User: The target is an arthropod PID domain-containing protein: MAFRGGKRKDVKKQSYYLWFLGAKESKGLRGEEYIRPVLRHLVDKERELEPMKVTLQVSTKGIKIIQNVPRKNNKGKTEQIKHFIPHHAITCVMQESKPNDDVVCCILLIYNPLTKCPVHVHAYRCDSVETASTLRSQLQILIDRPENQKKFREIENRLAAKGLLPSRCLNSDGRSTRTDGSDRTEDSSGGTYTLLFTKLNRLN

The starting minibinder is: DSELVLDVPESDDGDDGDAGPYRIRVRAEGVDVDLLETRDEYRRVIDAFEREARRTLPPAVFRRAKRMLDEIREFVDKMYN

The predicted pose of the binder on its target:
Amino acid sequence: MAFRGGKRKDVKKQSYYLWFLGAKESKGLRGEEYIRPVLRHLVDKERELEPMKVTLQVSTKGIKIIQNVPRKNNKGKTEQIKHFIPHHAITCVMQESKPNDDVVCCILLIYNPLTKCPVHVHAYRCDSVETASTLRSQLQILIDRPENQKKFREIENRLAAKGLLPSRCLNSDGRSTRTDGSDRTEDSSGGTYTLLFTKLNRLN
Amino acid sequence: DSELVLDVPESDDGDDGDAGPYRIRVRAEGVDVDLLETRDEYRRVIDAFEREARRTLPPAVFRRAKRMLDEIREFVDKMYN
């Protein structure tokens, strides 16, 4: 057998201490064109709201996001909430350009019942440009796995065929293919949740 | 064993006066949450959340939790074979 251990080229297990700038729906699974409008929104929002400090652990299995949240008595006690995003749910990563080149954005296949959207952009501010560059490179290794590239294409085709994302123009009457009629805006920092079974408890 | 946490969305209409958000906590026995890759693995976790929600939440909150969990099931079915 040519393999033992099952591992090819892969990331080093590493923890990153970051500021989570927020999450917003993505109109597509892959491409910088889906990240840039969201990033502008999230960076603008950072001026209004203090971002949450998180620990991001990157490994061969994906990303674990660890946040400390207050218990009932906010000042004295916290608890850790962990969110896991499997490697096959990270579809795109981008490091921003100056003056925000310490920010890394990714597109994640994470369903949020409030938005009814299966795809969201996350943005993370790193402690340095060098940290951002390293994080981007490590996430790109996961994204570039051949099995993941094939899976991303299949998921895109499946979601487009079902009218879920990102093909809003697939409907023949020109209407949006959003799954519910909620008009709730995403400008509320506390109202947007990213939810998967790794349980994004609240990312803002 | 991992403990998984899921927040129930607050009521859109606000009529039930709940203090939310409510949290559901389950132990993911026999499931490695760092390796959820199949539809059946995700569905077992969803089922565990539904059982715990039914046991611990007020009926109106449980109905919101159930709607959310059913939407997640539908998503998992669309994403995974």
């Amino acid at each position: 057998m040519a393999f033992r251990g099952g591992k090819r080229k892969d990331v080093k297990k590493q923890s990153y201490y970051l500021w989570f700038l927020g999450a917003k729906e993505s109109k597509g699974l892959r491409g910088e064109e889906y990240i840039r409008p969201v990033l502008r929104h999230l960076v603008d929002k950072e001026r209004e709201l203090e971002p949450m400090k998180v620990t991001l652990q990157v490994s061969t299995k994906g990303i674990k996001i660890i946040q400390n949240v207050p218990r009932k008595n906010n000042k004295g006690k916290t608890e850790q909430i962990k969110h896991f995003i499997p490697h096959h749910a990270i579809t795109c990563v981008m490091q921003e350009s100056k003056p925000n080149d310490d920010v890394v954005c990714c597109i994640l296949l994470i369903y949020n019942p409030l938005t009814k959207c299966p795809v969201h952009v996350h943005a993370y501010r790193c402690d340095s440009v060098e940290t951002a560059s390293t994080l981007r490179s490590q996430l790109q290794i996961l994204i570039d796995r051949p099995e993941n590239q094939k899976k991303f294409r299949e998921i895109e085709n499946r979601l487009a065929a079902k009218g879920l994302l990102p093909s809003r123009c697939l409907n023949s009457d020109g209407r949006s293919t959003r799954t519910d009629g909620s008009d709730r805006t995403e400008d509320s920092s506390g109202g947007t949740y990213t939810l998967l079974f790794t349980k994004l408890n609240r990312l803002n | 064993d991992s403990e998984l946490v899921l927040d129930v969305p607050e009521s859109d209409d606000g009529d039930d006066g709940d203090a939310g958000p409510y949290r559901i906590r389950v132990r993911a026995e026999g499931v490695d949450v760092d390796l959820l890759e199949t539809r059946d693995e995700y569905r077992r976790v969803i089922d565990a959340f539904e059982r715990e929600a039914r046991r611990t939440l007020p009926p109106a909150v449980f109905r919101r939790a159930k709607r959310m969990l059913d939407e997640i099931r539908e998503f998992v079915d669309k994403m995974y074979n």

All structures and outcomes here are computed, not measured. What do binder mutations Tyr42Leu and Tyr80His do?

Advisor: Predicted affinity falls sharply. In the parent, Tyr42 in helix 1 rests against target Phe197, and loop residue Tyr80 against target His88. The variant has no reliable pose. Losing aromatic packing at either site could be responsible.

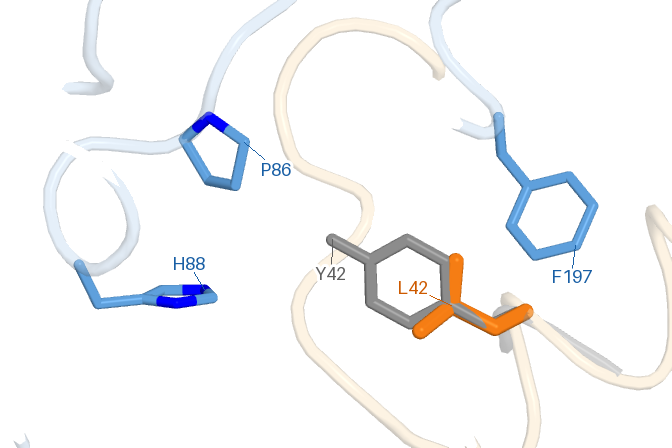
Tyr42Leu overlaid on the parent's pose near target Pro86, His88 and Phe197, with the old side chain gray, the new orange and target residues blue. Throughout, dashed lines are the polar contacts of just the one model drawn; the description keeps to bonds found in a majority of the models.

User: What about Pro9Ile with Tyr42Val?

Advisor: This is expected to be a much weaker binder. The parent's loop residue Pro9 only grazes target Leu114, and the variant cannot be placed confidently. Both trials so far remove the Tyr42 ring, suggesting that smaller aliphatic groups cannot replace it.

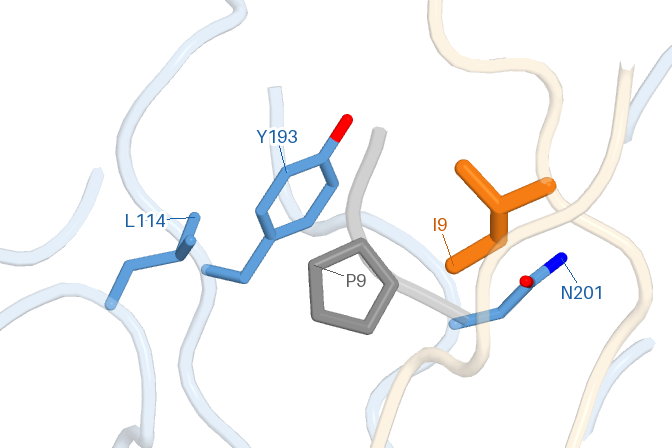
Pro9Ile overlaid on the parent's pose near target Leu114, Tyr193 and Asn201.

User: And Leu4Asp with Val5Asp?

Advisor: The pair is expected to reduce affinity greatly. In the parent's first strand, Leu4 lies against target Lys199 and Val5 against target Ile81. No dependable pose emerges, perhaps because carboxylates are costly to bury where hydrocarbon sat.

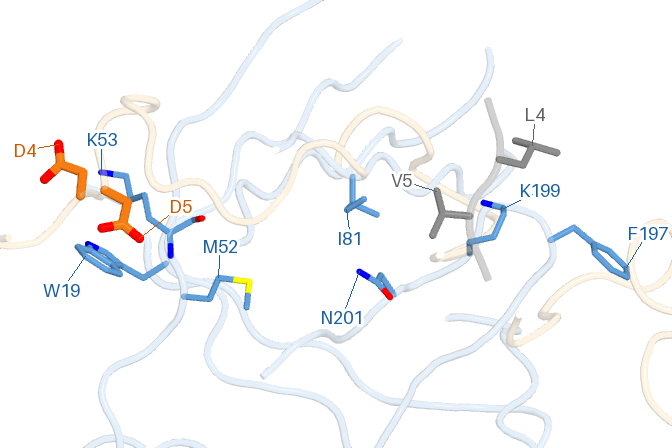
Leu4Asp and Val5Asp overlaid on the parent's pose near target Ile81, Phe197 and Lys199.

User: What happens with Leu35Asp and Glu71Gly?

Advisor: Predicted affinity rises sharply, and this variant becomes the parent. Loop residue Leu35 has no consistent partner, whereas Asp35 forms a salt bridge with target Lys61. In helix 2, Gly71 only brushes target Tyr111, giving up glutamate's hydrogen bond and packing there and its salt bridge with target Lys116.

The binder shifts: Met68 gains target Leu114, Ile72 gains target Pro113, and Met79 makes a backbone hydrogen bond to target Lys151. The new charge pair may help, as may the room glycine leaves, but the trial does not separate them.

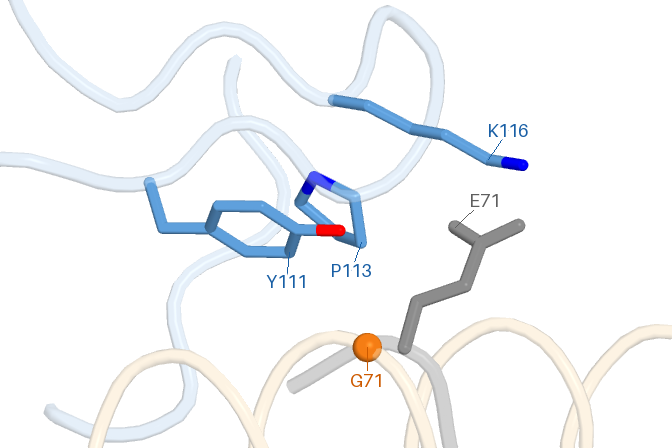
Glu71Gly beside target Tyr111, Pro113 and Lys116.

User: How do Met68Ser and Ile72Glu fare on that parent?

Advisor: They are expected to reduce affinity severely. Met68 and Ile72 in helix 2 together cover target Tyr111, Pro113 and Leu114. The variant lacks a trustworthy pose, and polar replacements probably suit this hydrophobic patch poorly.

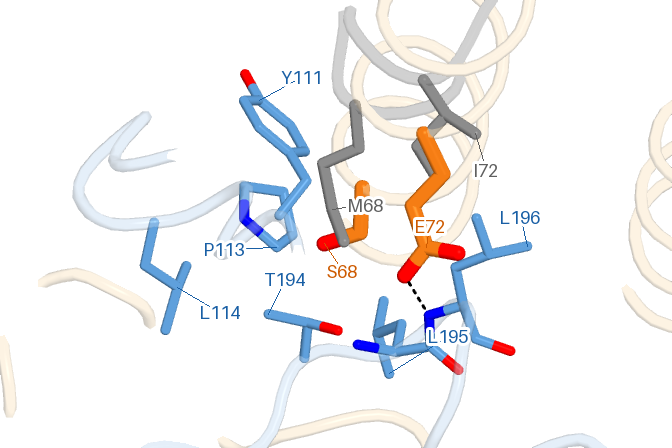
Met68Ser and Ile72Glu near target Tyr111, Pro113 and Leu114.

User: What about Phe75Met with Lys78Ser?

Advisor: Predicted affinity is essentially unchanged, so the parent stays. In helix 2, Met75 keeps phenylalanine's contacts with target Leu109, Tyr111 and Pro118. Lys78 sits near the like-charged target Lys162; Ser78 instead hydrogen-bonds to it, touches target Leu159 and retains the backbone hydrogen bond to target Arg158. Binder Met79 also reaches target Phe197 as the pose shifts. Both mutations may be tolerated, or their effects may cancel.

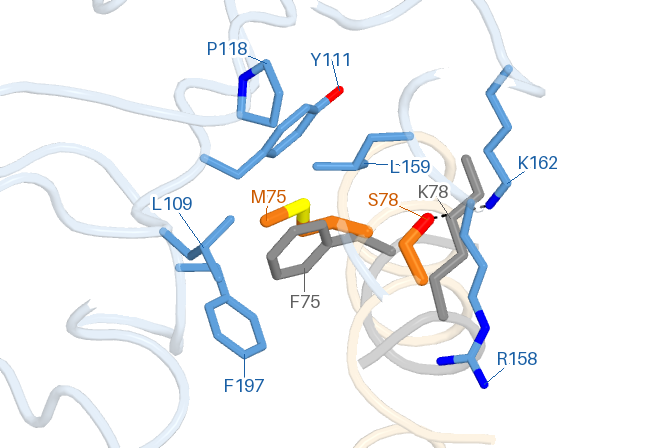
Phe75Met and Lys78Ser among target Leu109, Tyr111, Pro118, Arg158 and Lys162.

User: And Pro9Trp with Tyr42Leu?

Advisor: A far weaker binder is expected. In this parent, Pro9 sits against target Leu114 and Tyr42 against target Phe197, while the variant's placement is uncertain. Tryptophan may crowd the loop, but losing Tyr42 is again a plausible cause.

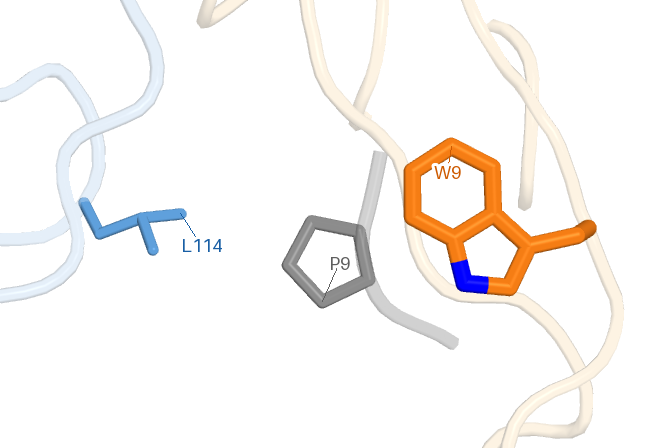
Pro9Trp overlaid on the parent's pose beside target Leu114.

User: What do Tyr80Phe and Asn81Asp do?

Advisor: Predicted affinity falls steeply. At the binder's tail, Tyr80 packs against and hydrogen-bonds to target His88, and Asn81 skims target Arg158. Neither replacement holds a contact, and the shifted binder loses the backbone hydrogen bond from Lys78 to target Arg158. The tyrosine hydroxyl may anchor the tail, though the added charge could also matter.

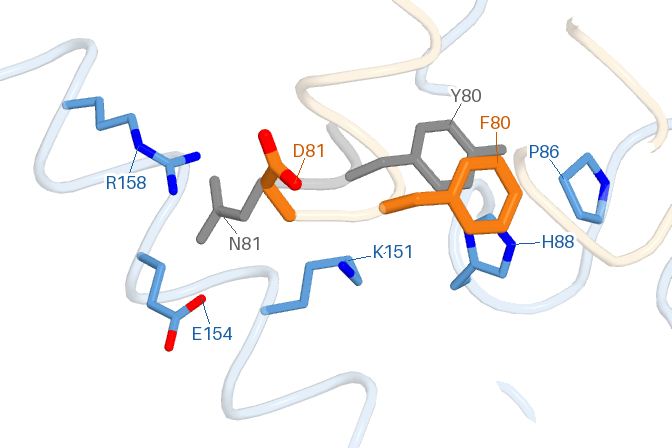
Tyr80Phe and Asn81Asp near target His88, Glu154 and Arg158.

User: How about Val5Ala and Asp32Leu?

Advisor: These are expected to reduce affinity. Val5 lightly touches target Leu195 and Leu200, and Ala5 is similarly marginal against target Leu200 and Asn201. Binder loop position 32 has no stable contact either way. The pose moves and Met79 loses its hydrogen bond to target Lys151, but the contacts offer no clear explanation.

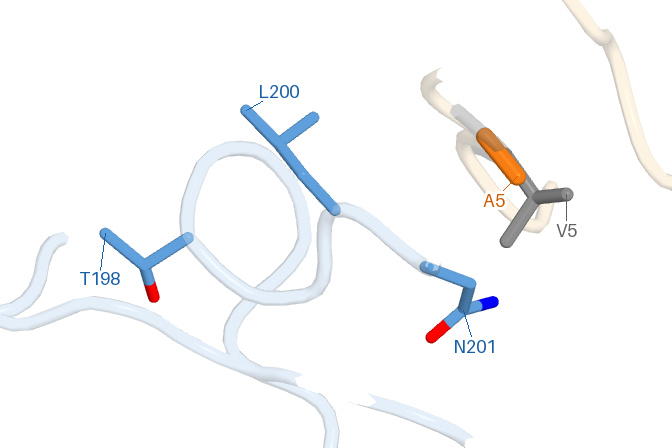
Val5Ala near target Thr198, Leu200 and Asn201.

User: And Ser2Gln with Phe75Val?

Advisor: The result is expected to be a much weaker binder. Ser2 in the first strand has no regular partner, whereas Phe75 nestles among target Leu109, Tyr111 and Pro118. The variant has no convincing pose. Valine, short and ill-suited to helices, probably cannot fill a site that phenylalanine and methionine both reach.

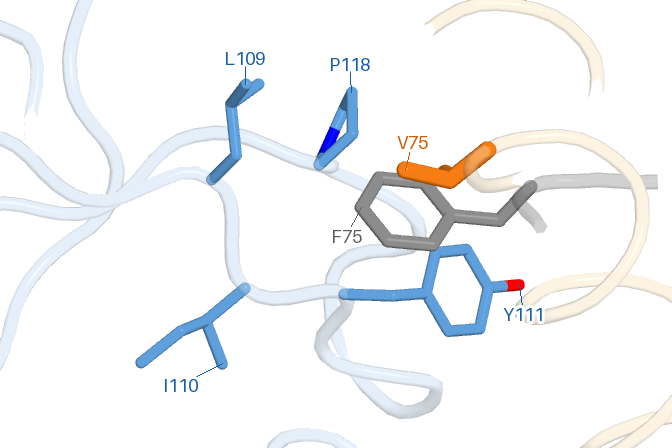
Phe75Val near target Leu109, Ile110, Tyr111 and Pro118.

User: What comes of Val33Ile and Glu37Lys?

Advisor: Predicted affinity falls. In the binder's loop, Ile33 grazes target Phe84 just as valine does, while Lys37 loses glutamate's faint contact with target Lys61. After a shift, Ile72 gains target Phe197, but Asp35, Phe75 and Met79 lose target Lys61, Leu109 and Lys151, respectively. The added positive charge may repel target Lys61.

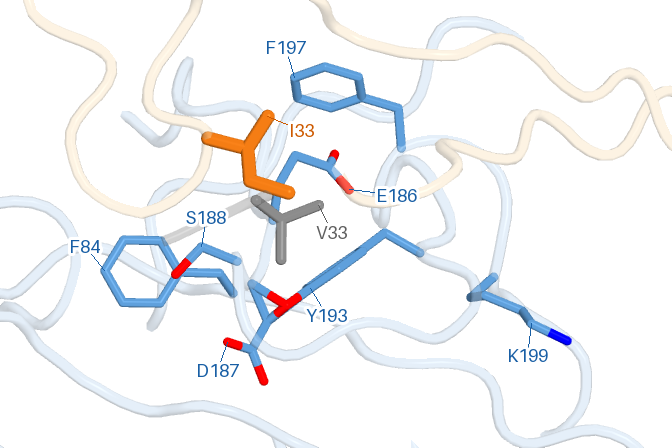
Val33Ile near target Phe84, Tyr193 and Phe197.

User: What about Glu41Asp with Lys78Ile?

Advisor: This pair is expected to enhance affinity, and the variant becomes the parent. Position 41 in helix 1 has no lasting contact with either side chain. Ile78 keeps the backbone hydrogen bond to target Arg158 and packs against target Arg158, Leu159 and Lys162. The pose adjusts, with Glu74 gaining a salt bridge to target Lys162 and Met79 losing its bond to target Lys151.

Serine also removed the like charge at position 78 without a net gain, so hydrophobic packing may be the extra ingredient, although neither mutation appears alone.

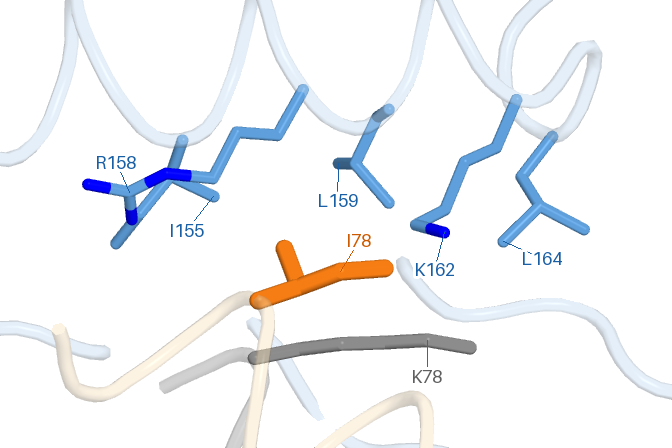
Lys78Ile among target Ile155, Arg158, Leu159 and Lys162.

User: How do Pro9Ser and Asp77Gly compare with that parent?

Advisor: Predicted affinity holds about level, and the parent is kept. Ser9 has a lighter contact with target Leu114 than proline, and Gly77 in helix 2 drops aspartate's glancing contact with target Arg158. In the shifted pose, the binder's first strand gains backbone hydrogen bonds with target Thr198 and Leu200 and packing against target Phe197, which may compensate.

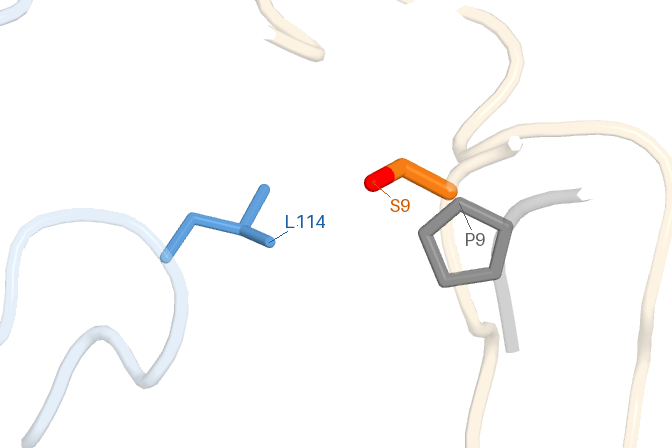
Pro9Ser beside target Leu114.

User: And Asp32Phe with Val76Asn?

Advisor: A weaker binder is expected. In this parent Asp32 forms a salt bridge with target Lys64, which Phe32 cannot make. Position 76 in helix 2 has no steady partner before or after. The binder's loop rearranges: Val33 and Asp34 leave target Phe84 as Glu37 meets it, and Asp34 trades target Lys61 for target Lys64 and Lys82. The lost bridge may matter, or asparagine may unsettle the helix.

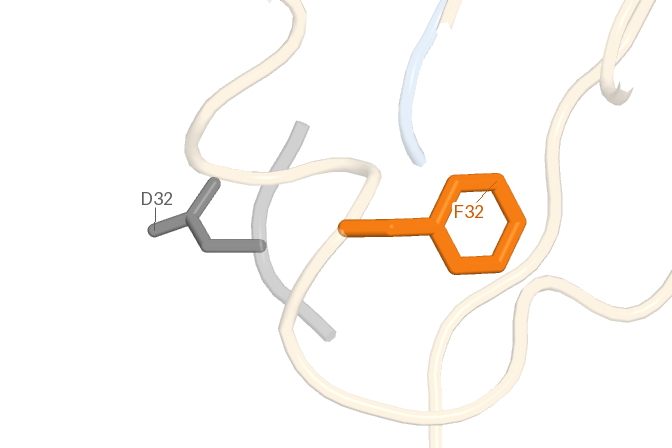
Asp32Phe with the parent overlaid on the new pose and no target residue close enough to draw.

User: What do Gly17Glu and Met79Phe do?

Advisor: Predicted affinity falls. Binder loop position 17 makes no persistent contact in either form. At the end of helix 2, Phe79 keeps methionine's contacts with target Ala89, Leu109 and Ile155 and adds target His88 as the pose shifts. These contacts do not explain the drop, though a rigid ring may fit less comfortably than flexible methionine.

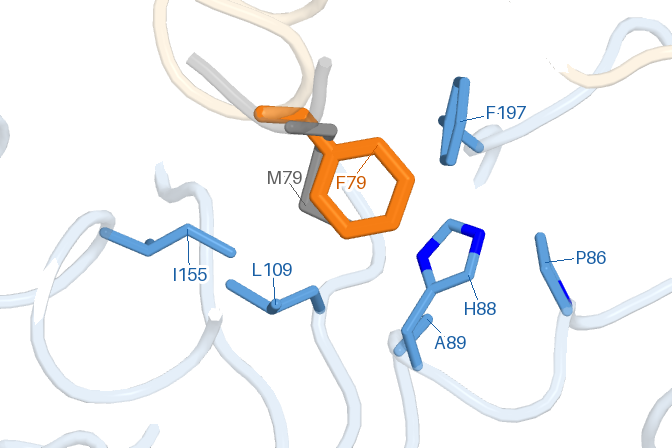
Met79Phe among target His88, Ala89, Leu109 and Ile155.

User: Which design ranks highest overall, and what does this target want?

Advisor: The best carries Leu35Asp, Glu41Asp, Glu71Gly and Lys78Ile, and is expected to be a much stronger binder than the start: DSELVLDVPESDDGDDGDAGPYRIRVRAEGVDVDDLETRDDYRRVIDAFEREARRTLPPAVFRRAKRMLDGIREFVDIMYN

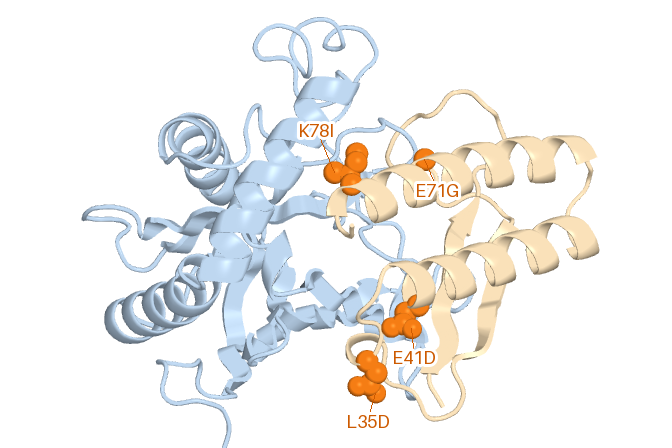
The final complex, with the target pale blue, the binder pale orange and side chains that differ from the start as orange spheres.

The predictions favor a hydrophobic face on helix 2. Met68 and Ile72 cover target Tyr111, Pro113 and Leu114, a large nonpolar residue at 75 reaches target Leu109 and Pro118, and Met79 meets target Ala89 and Ile155. Nonpolar Ile78 and acidic Glu74 suit target Lys162, while Gly71 may allow a closer fit.

Around that face, they favor aspartates at binder positions 32 and 35 opposite target Lys64 and Lys61, Tyr80 against target His88, and Tyr42 against target Leu196. The binder's first strand pairs with target Gly191 and Tyr193, though contacts along this stretch of the target vary between poses and are less certain.

With the caution that every mutation comes paired, the predictions argue against aspartates at binder positions 4 and 5, polar residues at 68 and 72, lysine at 37, valine at 75, phenylalanine at 79, and replacing Tyr42 or Tyr80.